# Mutating a nanobody against V-type ATP synthase subunit F

The target is V-type ATP synthase subunit F from Haploplasma modicum.

Target sequence: MKNNESIVCLGHDENALLFNSSGIRGIVVKDRSKLLDEINLLIKNDIKIILISDNFKKEVEEVRNELNGVYPIFLLLPLDGISKDGVEQIRKDVERATGINLF

Starting nanobody, numbered sequentially along the chain: QVQLVESGGGLVQAGGSLRLSCAASGRTYTIYIMGWFRQAPGKERESVAAIKRVTDKTHYADSVKGRFTISRDNSKNTVYLQMNSLKPEDTAVYYCAALSSSGDFYEGTIDYWGQGTQVTVSS

Predicted starting complex, target first:
């Protein structure tokens, strides 16, 4: 939970909060008009990886173009209907891919 | 869509300062880049400064670097251009501009233009 603060999950609904039990801060952005401002804050706080609802795919495409391969890295997730097991599998996949210890 | 309203233009003596403001209204959440262009009499409109919404990264024309500062206030959807050490060659109509993508900020890509505000720098 408190071990790694370089990774955040941004969701369109409360399913993002399931990540809190896996040591990844979950943030709910219900108002789409605030998404880019939230991403701006995460960049300013030196977040390296943003797990983000694929509901926001178009915004992520534009943000990736602006970042041009610089951190943070965005990972699109299908959060609708995600289970606790699904969240844990994602946590493990992120640790394996990045070498970042999340527990 | 998006409306852009400039303010703060006027007459100033060389060496003086002005602060331009641009307030955006409407569907502003789609805007990725805002900035300023200027057009002097008989010249083509040129980019002056831009700020990216997501990163706050800025870009300036060489002729204004070190004298002009662009900033934004996200809570008011407003962009500012602080113009210091003004020169007669800065005399122009200044236009606020906004881009709805993360593309390049040049005249041909701009999605929304303000009406312009006159800045006149006397010697």
């Amino acid at each position: 939970m408190k071990n790694n603060e370089s990774i955040v999950c941004l969701g369109h609904d409360e399913n993002a909060l399931l990540f809190n039990s896996s040591g990844i801060r979950g943030i709910v952005v219900k108002d789409r008009s605030k998404l880019l401002d939230e991403i701006n804050l995460l960049i300013k706080n030196d977040i390296k990886i943003i797990l983000i609802s694929d509901n926001f795919k178009k915004e992520v495409e534009e943000v990736r173009n602006e970042l041009n391969g610089v951190y943070p890295i965005f990972l699109l997730l299908p959060l609708d209907g995600i289970s606790k097991d699904g969240v844990e599998q994602i946590r493990k996949d992120v640790e394996r891919a990045t070498g970042i210890n999340l527990f | 869509q998006v409306q852009l309203v400039e303010s703060g233009g006027g007459l100033v003596q060389a060496g003086g300062s002005l602060r331009l403001s641009c307030a955006a209204s409407g569907r502003t959440y789609t805007i990725y880049i805002m900035g300023w262009f200027r057009q002097a009499p008989g010249k083509e409109r040129e980019s002056v400064a831009a700020i990216k919404r997501v990163t706050d990264k800025t870009h300036y024309a060489d002729s204004v670097k070190g004298r002009f500062t662009i900033s934004r206030d996200n809570s008011k959807n407003t962009v500012y251009l602080q113009m210091n050490s003004l020169k007669p060659e800065d005399t122009a109509v200044y236009y606020c501009a906004a881009l709805s993508s993360s593309g390049d900020f040049y005249e041909g890509t701009i999605d929304y233009w303000g009406q312009g505000t006159q800045v006149t720098v006397s010697s």

Every structure and binding outcome described here is a computational prediction, not a measurement.

## 1. Y32E/S101R

Q: What's the verdict on Y32E/S101R?

A: Unfavourable, with far weaker predicted binding than the starting design, which remains the running best. The binder's Tyr32, in CDR1, rests against target Leu36 and Glu62, while its Ser101, in CDR3, only grazes Glu62. A glutamate at 32 plausibly suits neither the greasy leucine nor the like-charged Glu62. The variant has no reliable modelled pose, however, and Arg101 may share the blame.

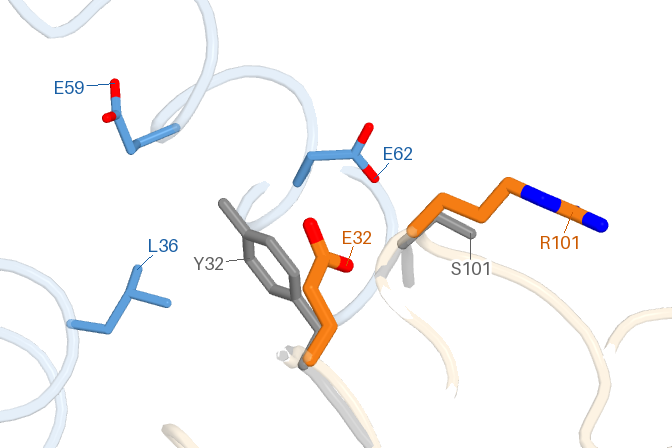
Y32E/S101R overlaid on the earlier pose near target Leu36, Glu59 and Glu62, with old side chains gray, new ones orange and target residues blue. Dashes in these pictures mark polar contacts in a single prediction; the discussion ignores those that don't recur across predictions.

## 2. Y32G/S101D

Q: Would the Y32G/S101D variant outcompete the running best for the target?

A: No, it is predicted to lose heavily, and it finds no dependable position on the target. Glycine removes the ring that covers target Leu36, while aspartate brings a negative charge toward target Glu62. Either could be costly.

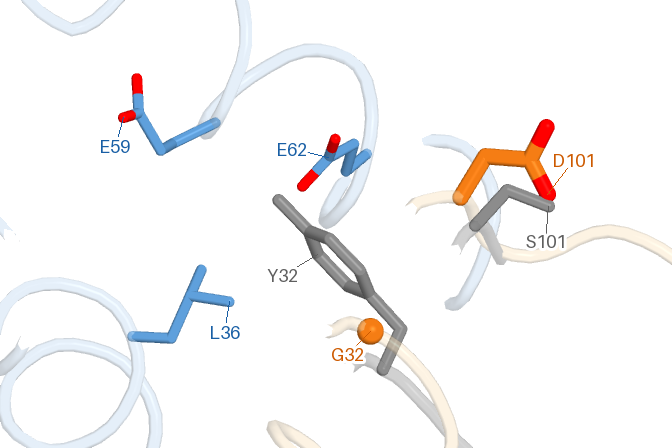
Y32G/S101D beside target Leu36, Glu59 and Glu62.

## 3. Y32D/S101I

Q: I'm curious: does Y32D/S101I leave the target bound more firmly than the running best does?

A: No, far less firmly in the prediction. The new contacts are uncertain, but a short, charged aspartate seems a poor substitute for a ring lying against target Leu36 and Glu62. What isoleucine does at the edge of the interface cannot be judged separately.

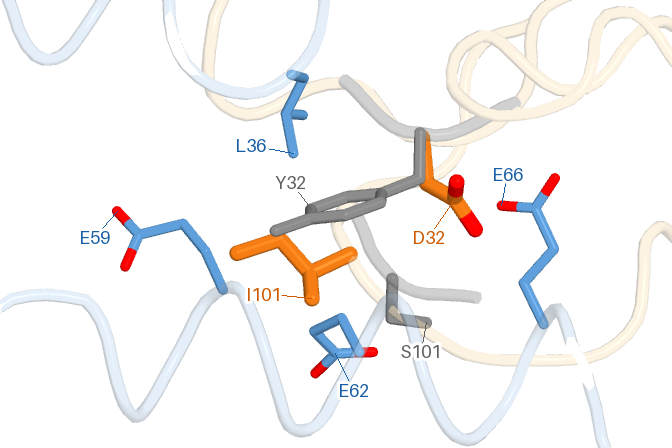
Y32D/S101I overlaid on the earlier pose, with target Leu36, Glu62 and Glu66.

## 4. Y32R/K52Q

Q: Which better describes Y32R/K52Q: a stronger binder than the running best, or a weaker one?

A: A much weaker one, as computed, with no settled pose. Arginine might seem a good partner for target Glu62, but it gives up the aromatic packing on target Leu36. Meanwhile the binder's Lys52, in CDR2, lies against target Glu66, and glutamine removes a positive charge that probably suits that acidic neighbour.

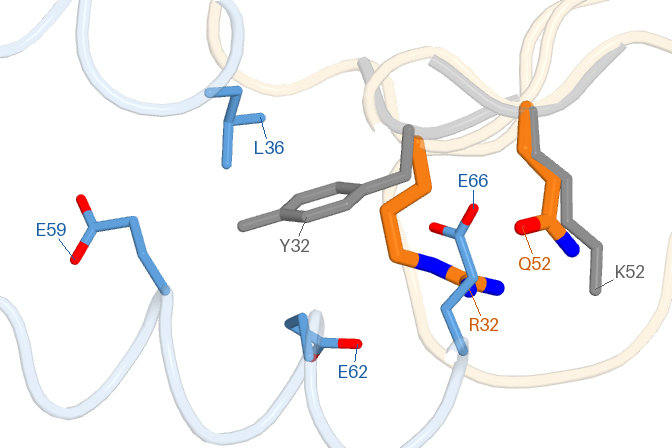
Y32R/K52Q overlaid on the earlier pose, with target Leu36, Glu62 and Glu66.

## 5. Y29G/V54P

Q: Does Y29G/V54P strengthen or weaken the complex with the target?

A: It greatly weakens the modelled complex, leaving its arrangement unclear. The binder's Val54 sits against target Leu36 and Val63, and its backbone hydrogen-bonds to target Asn40. Proline restricts the backbone and lacks an amide hydrogen, so it could disturb this part of CDR2. Glycine at 29 also removes the side chain touching target Ser33 and may loosen CDR1.

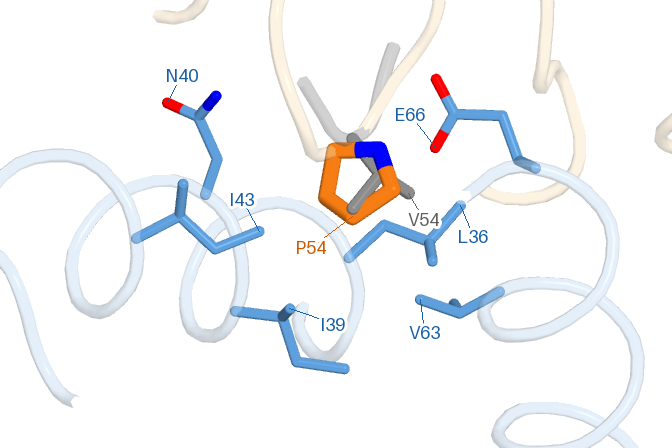
V54P among target Leu36, Asn40 and Val63.

## 6. K52H/S102Y

Q: Is binding gained or reduced with K52H/S102Y?

A: Predicted binding is sharply reduced. The binder's Ser102 hydrogen-bonds to target Glu62 through both backbone and side chain, and nestles against target Glu66. Tyrosine keeps a hydroxyl but holds it much farther out, probably too far for the same bonds. Histidine also replaces the lysine beside Glu66, and no trustworthy pose shows which matters more.

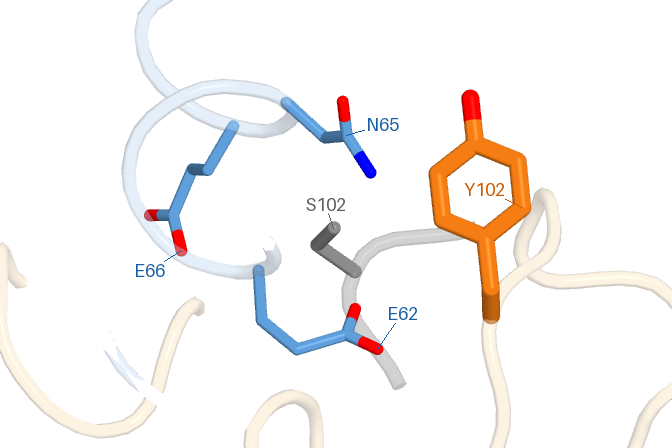
S102Y overlaid on the earlier pose, with target Glu62, Asn65 and Glu66.

## 7. S102E

Q: What's the verdict on S102E alone?

A: Unfavourable, with far weaker binding expected, and here a single mutation is responsible. The variant cannot be placed with confidence, so the reason is an inference: glutamate removes the serine hydroxyl that bonds to target Glu62 and pushes a longer, negative side chain toward both Glu62 and Glu66.

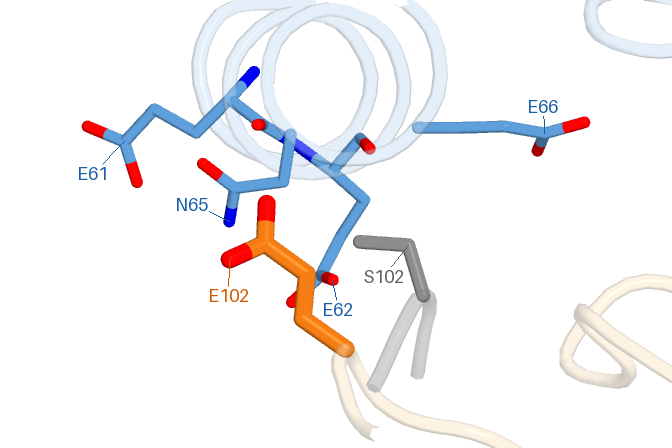
S102E overlaid on the earlier pose, with target Glu62, Asn65 and Glu66.

## 8. S101H

Q: Would the S101H variant outcompete the running best?

A: Plausibly not; they look evenly matched in the prediction, and the mutation is not kept. Histidine brushes target Glu62 as lightly as serine does, while the binder's Ser102 loses its packing against target Glu66 at no evident cost. Position 101 thus seems peripheral, which casts suspicion on the loss of Tyr32 in the first three variants, although they carry other residues at 101.

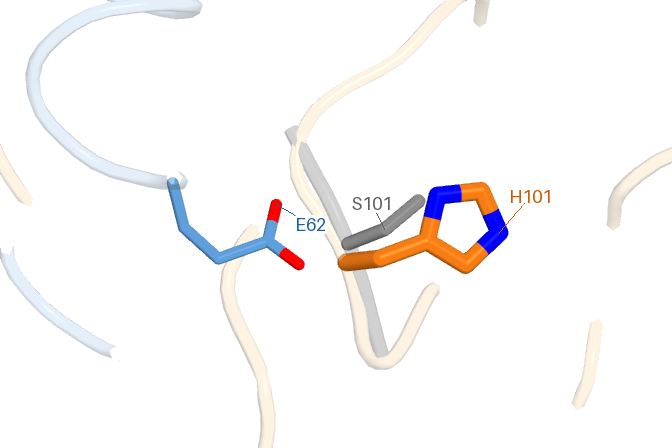
S101H beside target Glu62.

## 9. Y32G/D56E

Q: I'd appreciate your insight: does Y32G/D56E hold the target more firmly than the running best does?

A: No, much less firmly, as modelled, and in no clear orientation. The binder's Asp56 hydrogen-bonds to target Asn40 and forms a salt bridge with target Lys44. Glutamate preserves the charge, though its extra length may misalign those contacts. Stripping the ring from binder position 32 is the more drastic change and perhaps the likelier cause.

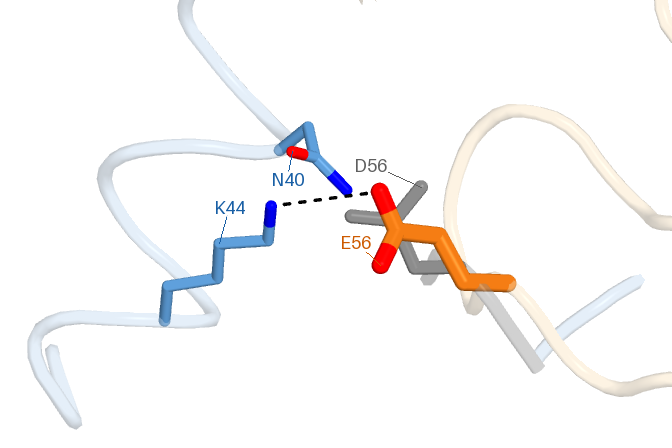
D56E beside target Asn40 and Lys44.

## 10. K52H/V54H

Q: Is K52H/V54H a stronger binder than the running best, or a weaker one?

A: A far weaker one, by prediction. The binder's compact Val54 meets a hydrophobic patch formed by target Leu36 and Val63, where a larger, polar histidine may not fit. At 52, a mostly neutral histidine would offer target Glu66 less attraction than lysine. Without a reliable structure, both ideas remain tentative.

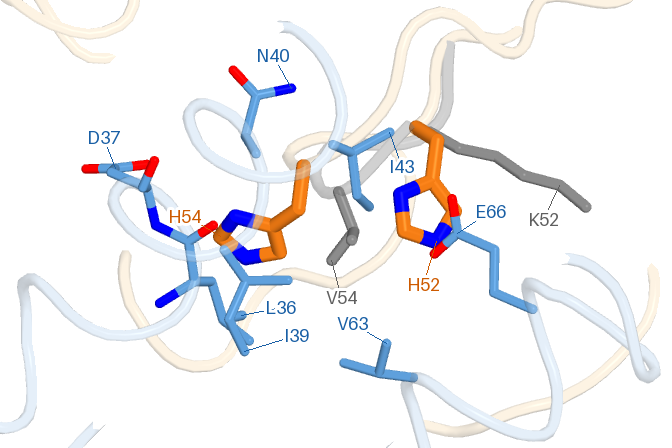
K52H/V54H overlaid on the earlier pose, with target Leu36, Val63 and Glu66.

## 11. Y32A/D56E

Q: Does Y32A/D56E strengthen or weaken the complex?

A: It weakens the predicted complex severely, and the pose is again unresolved. Alanine is less flexible than glycine, yet its methyl group probably cannot reach across target Leu36 and Glu62 as tyrosine does. D56E, beside target Asn40 and Lys44, accompanies both mutations, so its own cost stays unknown.

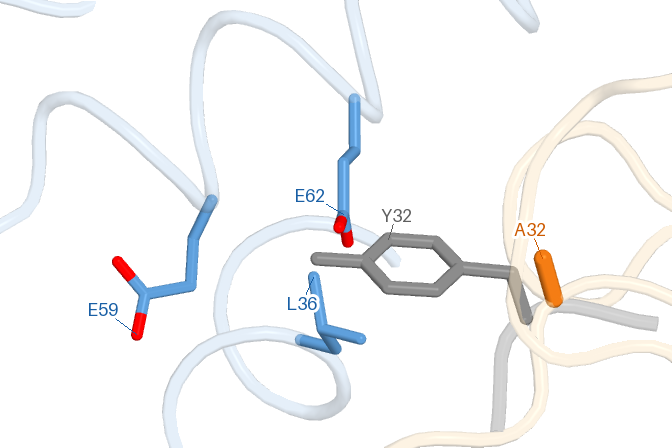
Y32A beside target Leu36, Glu59 and Glu62.

## 12. Y32W/R53Y

Q: Is binding gained or reduced with Y32W/R53Y?

A: Greatly reduced, as computed, with no convincing pose. Tryptophan keeps binder position 32 aromatic but may be too bulky. The binder's Arg53 leans on target Leu36 and forms a salt bridge with target Asp37, which tyrosine cannot reproduce. That loss could explain the result even if tryptophan fits.

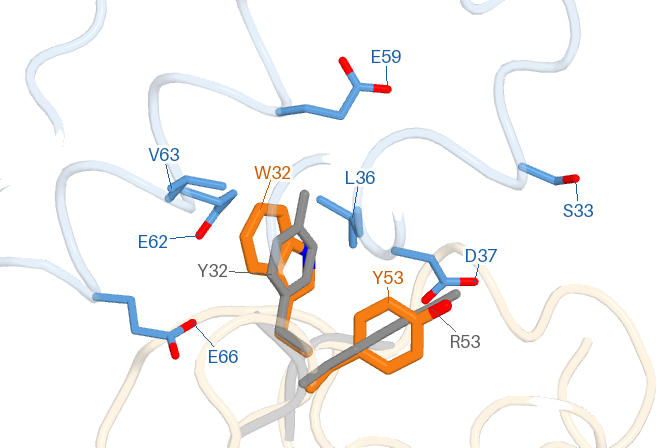
Y32W/R53Y overlaid on the earlier pose, with target Leu36, Asp37 and Glu62.

## 13. Y29S

Q: What's the verdict on Y29S?

A: Favourable: predicted binding improves, and this variant becomes the running best. In the binder's CDR1, Ser29 lies against target Ser33 just as Tyr29 does, so the contacts do not explain the gain. A small polar side chain may simply be easier to accommodate there.

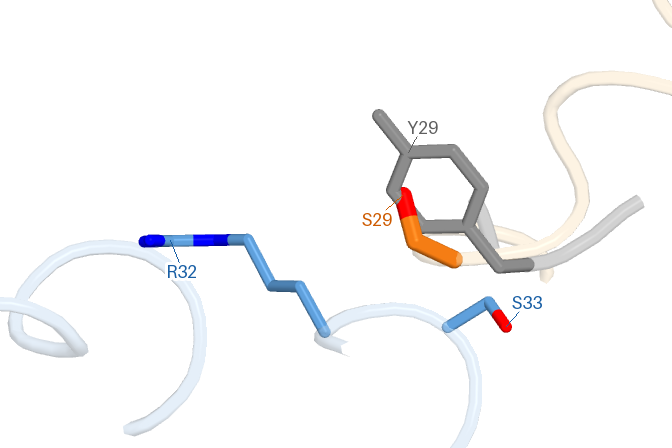
Y29S beside target Arg32 and Ser33.

## 14. S29K/V54S

Q: Would S29K/V54S outcompete the running best, which now carries Ser29?

A: No, it is expected to lose by a wide margin, and its placement is uncertain. Serine at 54 offers little hydrophobic surface to target Leu36 and Val63, while lysine at 29 puts a long, charged chain by target Ser33. Either or both may be responsible.

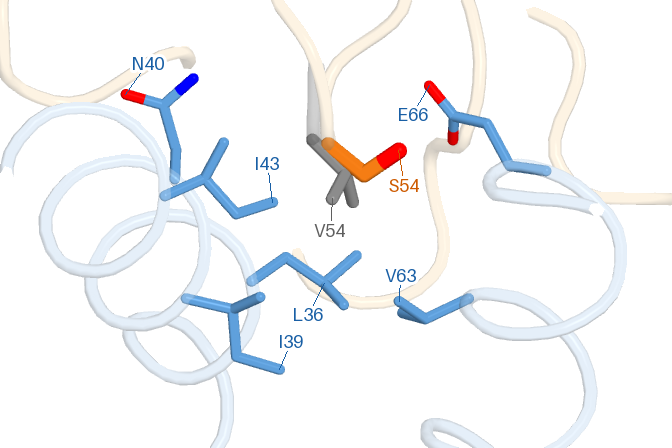
V54S overlaid on the earlier pose, with target Leu36, Asn40 and Val63.

## 15. V54E/S101H

Q: I wonder, does V54E/S101H leave the target bound more firmly than the running best does?

A: No, far less firmly in the model, with no well-defined pose. S101H alone is neutral in the starting design, so V54E is the likely culprit. Pressing a carboxylate against target Leu36 and Val63 would strip it of water without supplying an opposite charge.

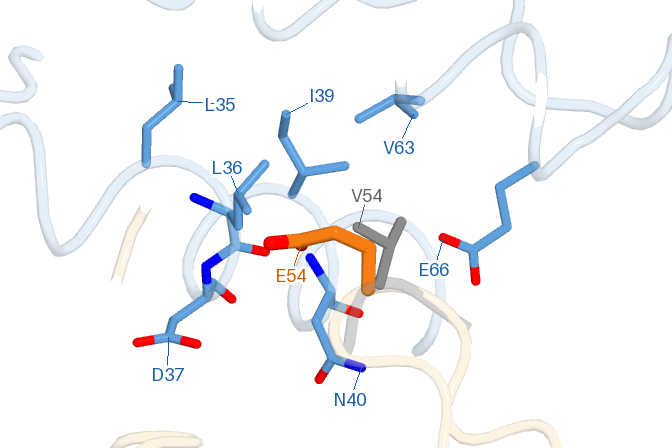
V54E overlaid on the earlier pose, with target Leu36, Val63 and Glu66.

## 16. S29R/Y32Q

Q: Which better describes S29R/Y32Q: stronger than the running best, or weaker?

A: Much weaker in predicted binding, and its contacts cannot be assigned. Glutamine is uncharged but lacks the broad ring face that the binder's Tyr32 presents to target Leu36 and Glu62. Arginine also returns bulk to the spot beside target Ser33, which may add to the loss.

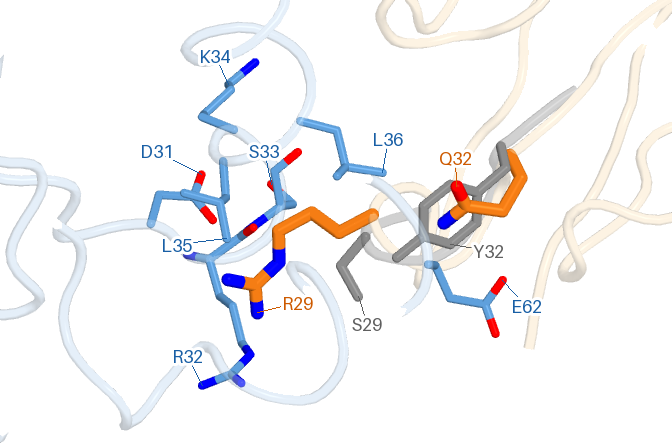
S29R/Y32Q overlaid on the earlier pose, with target Ser33, Leu36 and Glu62.

## 17. Y32F/D56S

Q: Does Y32F/D56S strengthen or weaken the complex?

A: It strengthens the modelled complex, and both mutations join Y29S in the running best. The binder's Phe32 keeps the contacts with target Leu36 and Glu62 and now also reaches Val63. Its Ser56 retains a hydrogen bond to target Asn40 but gives up the salt bridge with target Lys44.

Without its hydroxyl, the ring may settle better into the hydrophobic patch, although neither mutation is tested alone. The salt bridge, at least in this pairing, appears dispensable.

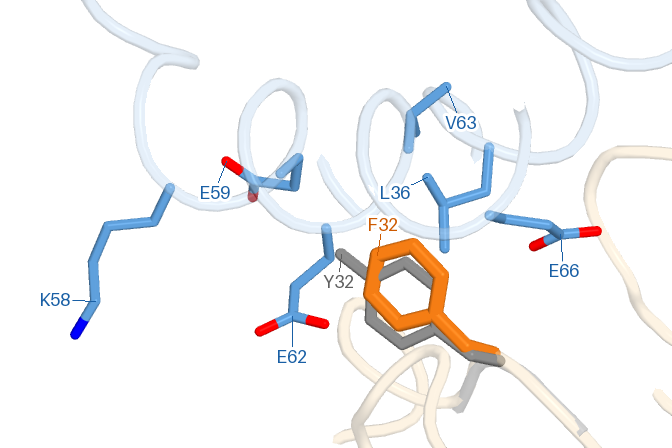
Y32F among target Leu36, Glu62 and Val63.

## 18. S101N/S102D

Q: Is binding gained or reduced with S101N/S102D?

A: Computed binding is greatly reduced, and neither mutation is kept. The binder's Asn101 only skims target Glu62, like the serine it replaces. Its Asp102 keeps a backbone hydrogen bond to Glu62 but loses serine's side-chain bonds to that residue and its packing against target Asn65. It bonds instead to the backbone of target Glu66, with the two negative charges close together.

The binder's Val54 gains a contact with Glu66, evidently too little to compensate. Repulsion and lost hydrogen bonds are the likely explanation, and would also fit S102E.

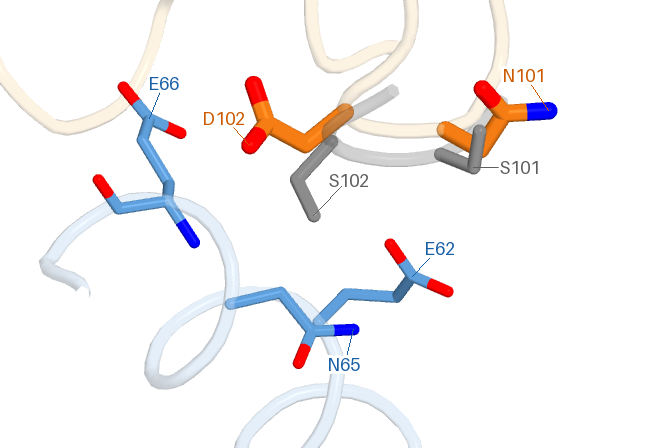
S101N/S102D beside target Glu62, Asn65 and Glu66.

## 19. T30F/S100K

Q: What's the verdict on T30F/S100K?

A: Favourable: binding is predicted to improve, and both mutations are kept. The binder's Thr30 has no consistent contact with the target, whereas Phe30 lies against target Lys58 and Glu59, presumably along their hydrocarbon stems. The neighbouring binder residue Ser29 loses its contact with target Ser33.

At binder position 100, neither serine nor lysine makes a lasting contact. The new ring is the visible explanation, but lysine could help through longer-range attraction to the target's glutamates, so the credit cannot be assigned.

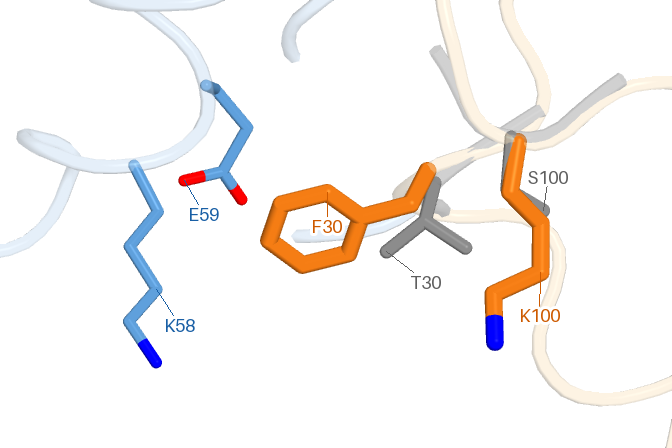
T30F/S100K with target Lys58 and Glu59.

## The resulting design

The overall best is variant 19, which carries Y29S/T30F/Y32F/D56S/S100K. It is predicted to bind far better than the starting nanobody, with a confidently modelled interface.

Final sequence: QVQLVESGGGLVQAGGSLRLSCAASGRTSFIFIMGWFRQAPGKERESVAAIKRVTSKTHYADSVKGRFTISRDNSKNTVYLQMNSLKPEDTAVYYCAALKSSGDFYEGTIDYWGQGTQVTVSS

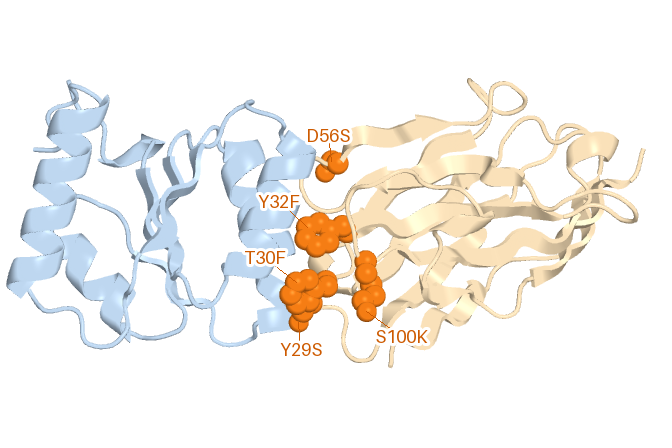
The whole final complex, with the target pale blue, the binder pale orange and side chains that differ from the start as orange spheres.

## What this target wants from a binder

The site is helical, with hydrophobic Leu36 and Val63 flanked by Asp37, Asn40, Glu62 and Glu66. The predictions favour covering that hydrophobic pair with phenylalanine at binder position 32 and valine at 54. Replacing Tyr32 with anything else tried, or Val54 with proline, histidine, serine or glutamate, accompanies a large predicted loss, though always alongside a second mutation.

Around this patch, the favoured design supplies polar partners. Binder Arg53 and framework Arg72 form salt bridges with target Asp37. Binder Ser56, framework Asn74 and the CDR2 backbone hydrogen-bond to target Asn40, while binder Lys52 and Thr55 meet target Glu66. The predictions also favour serine over tyrosine at binder position 29, and Phe30, against target Lys58 and Glu59, together with Lys100.

At binder position 102, they favour a small serine that hydrogen-bonds to target Glu62. The clearest thing to avoid is an acidic side chain there, where it would face the target's Glu62 and Glu66.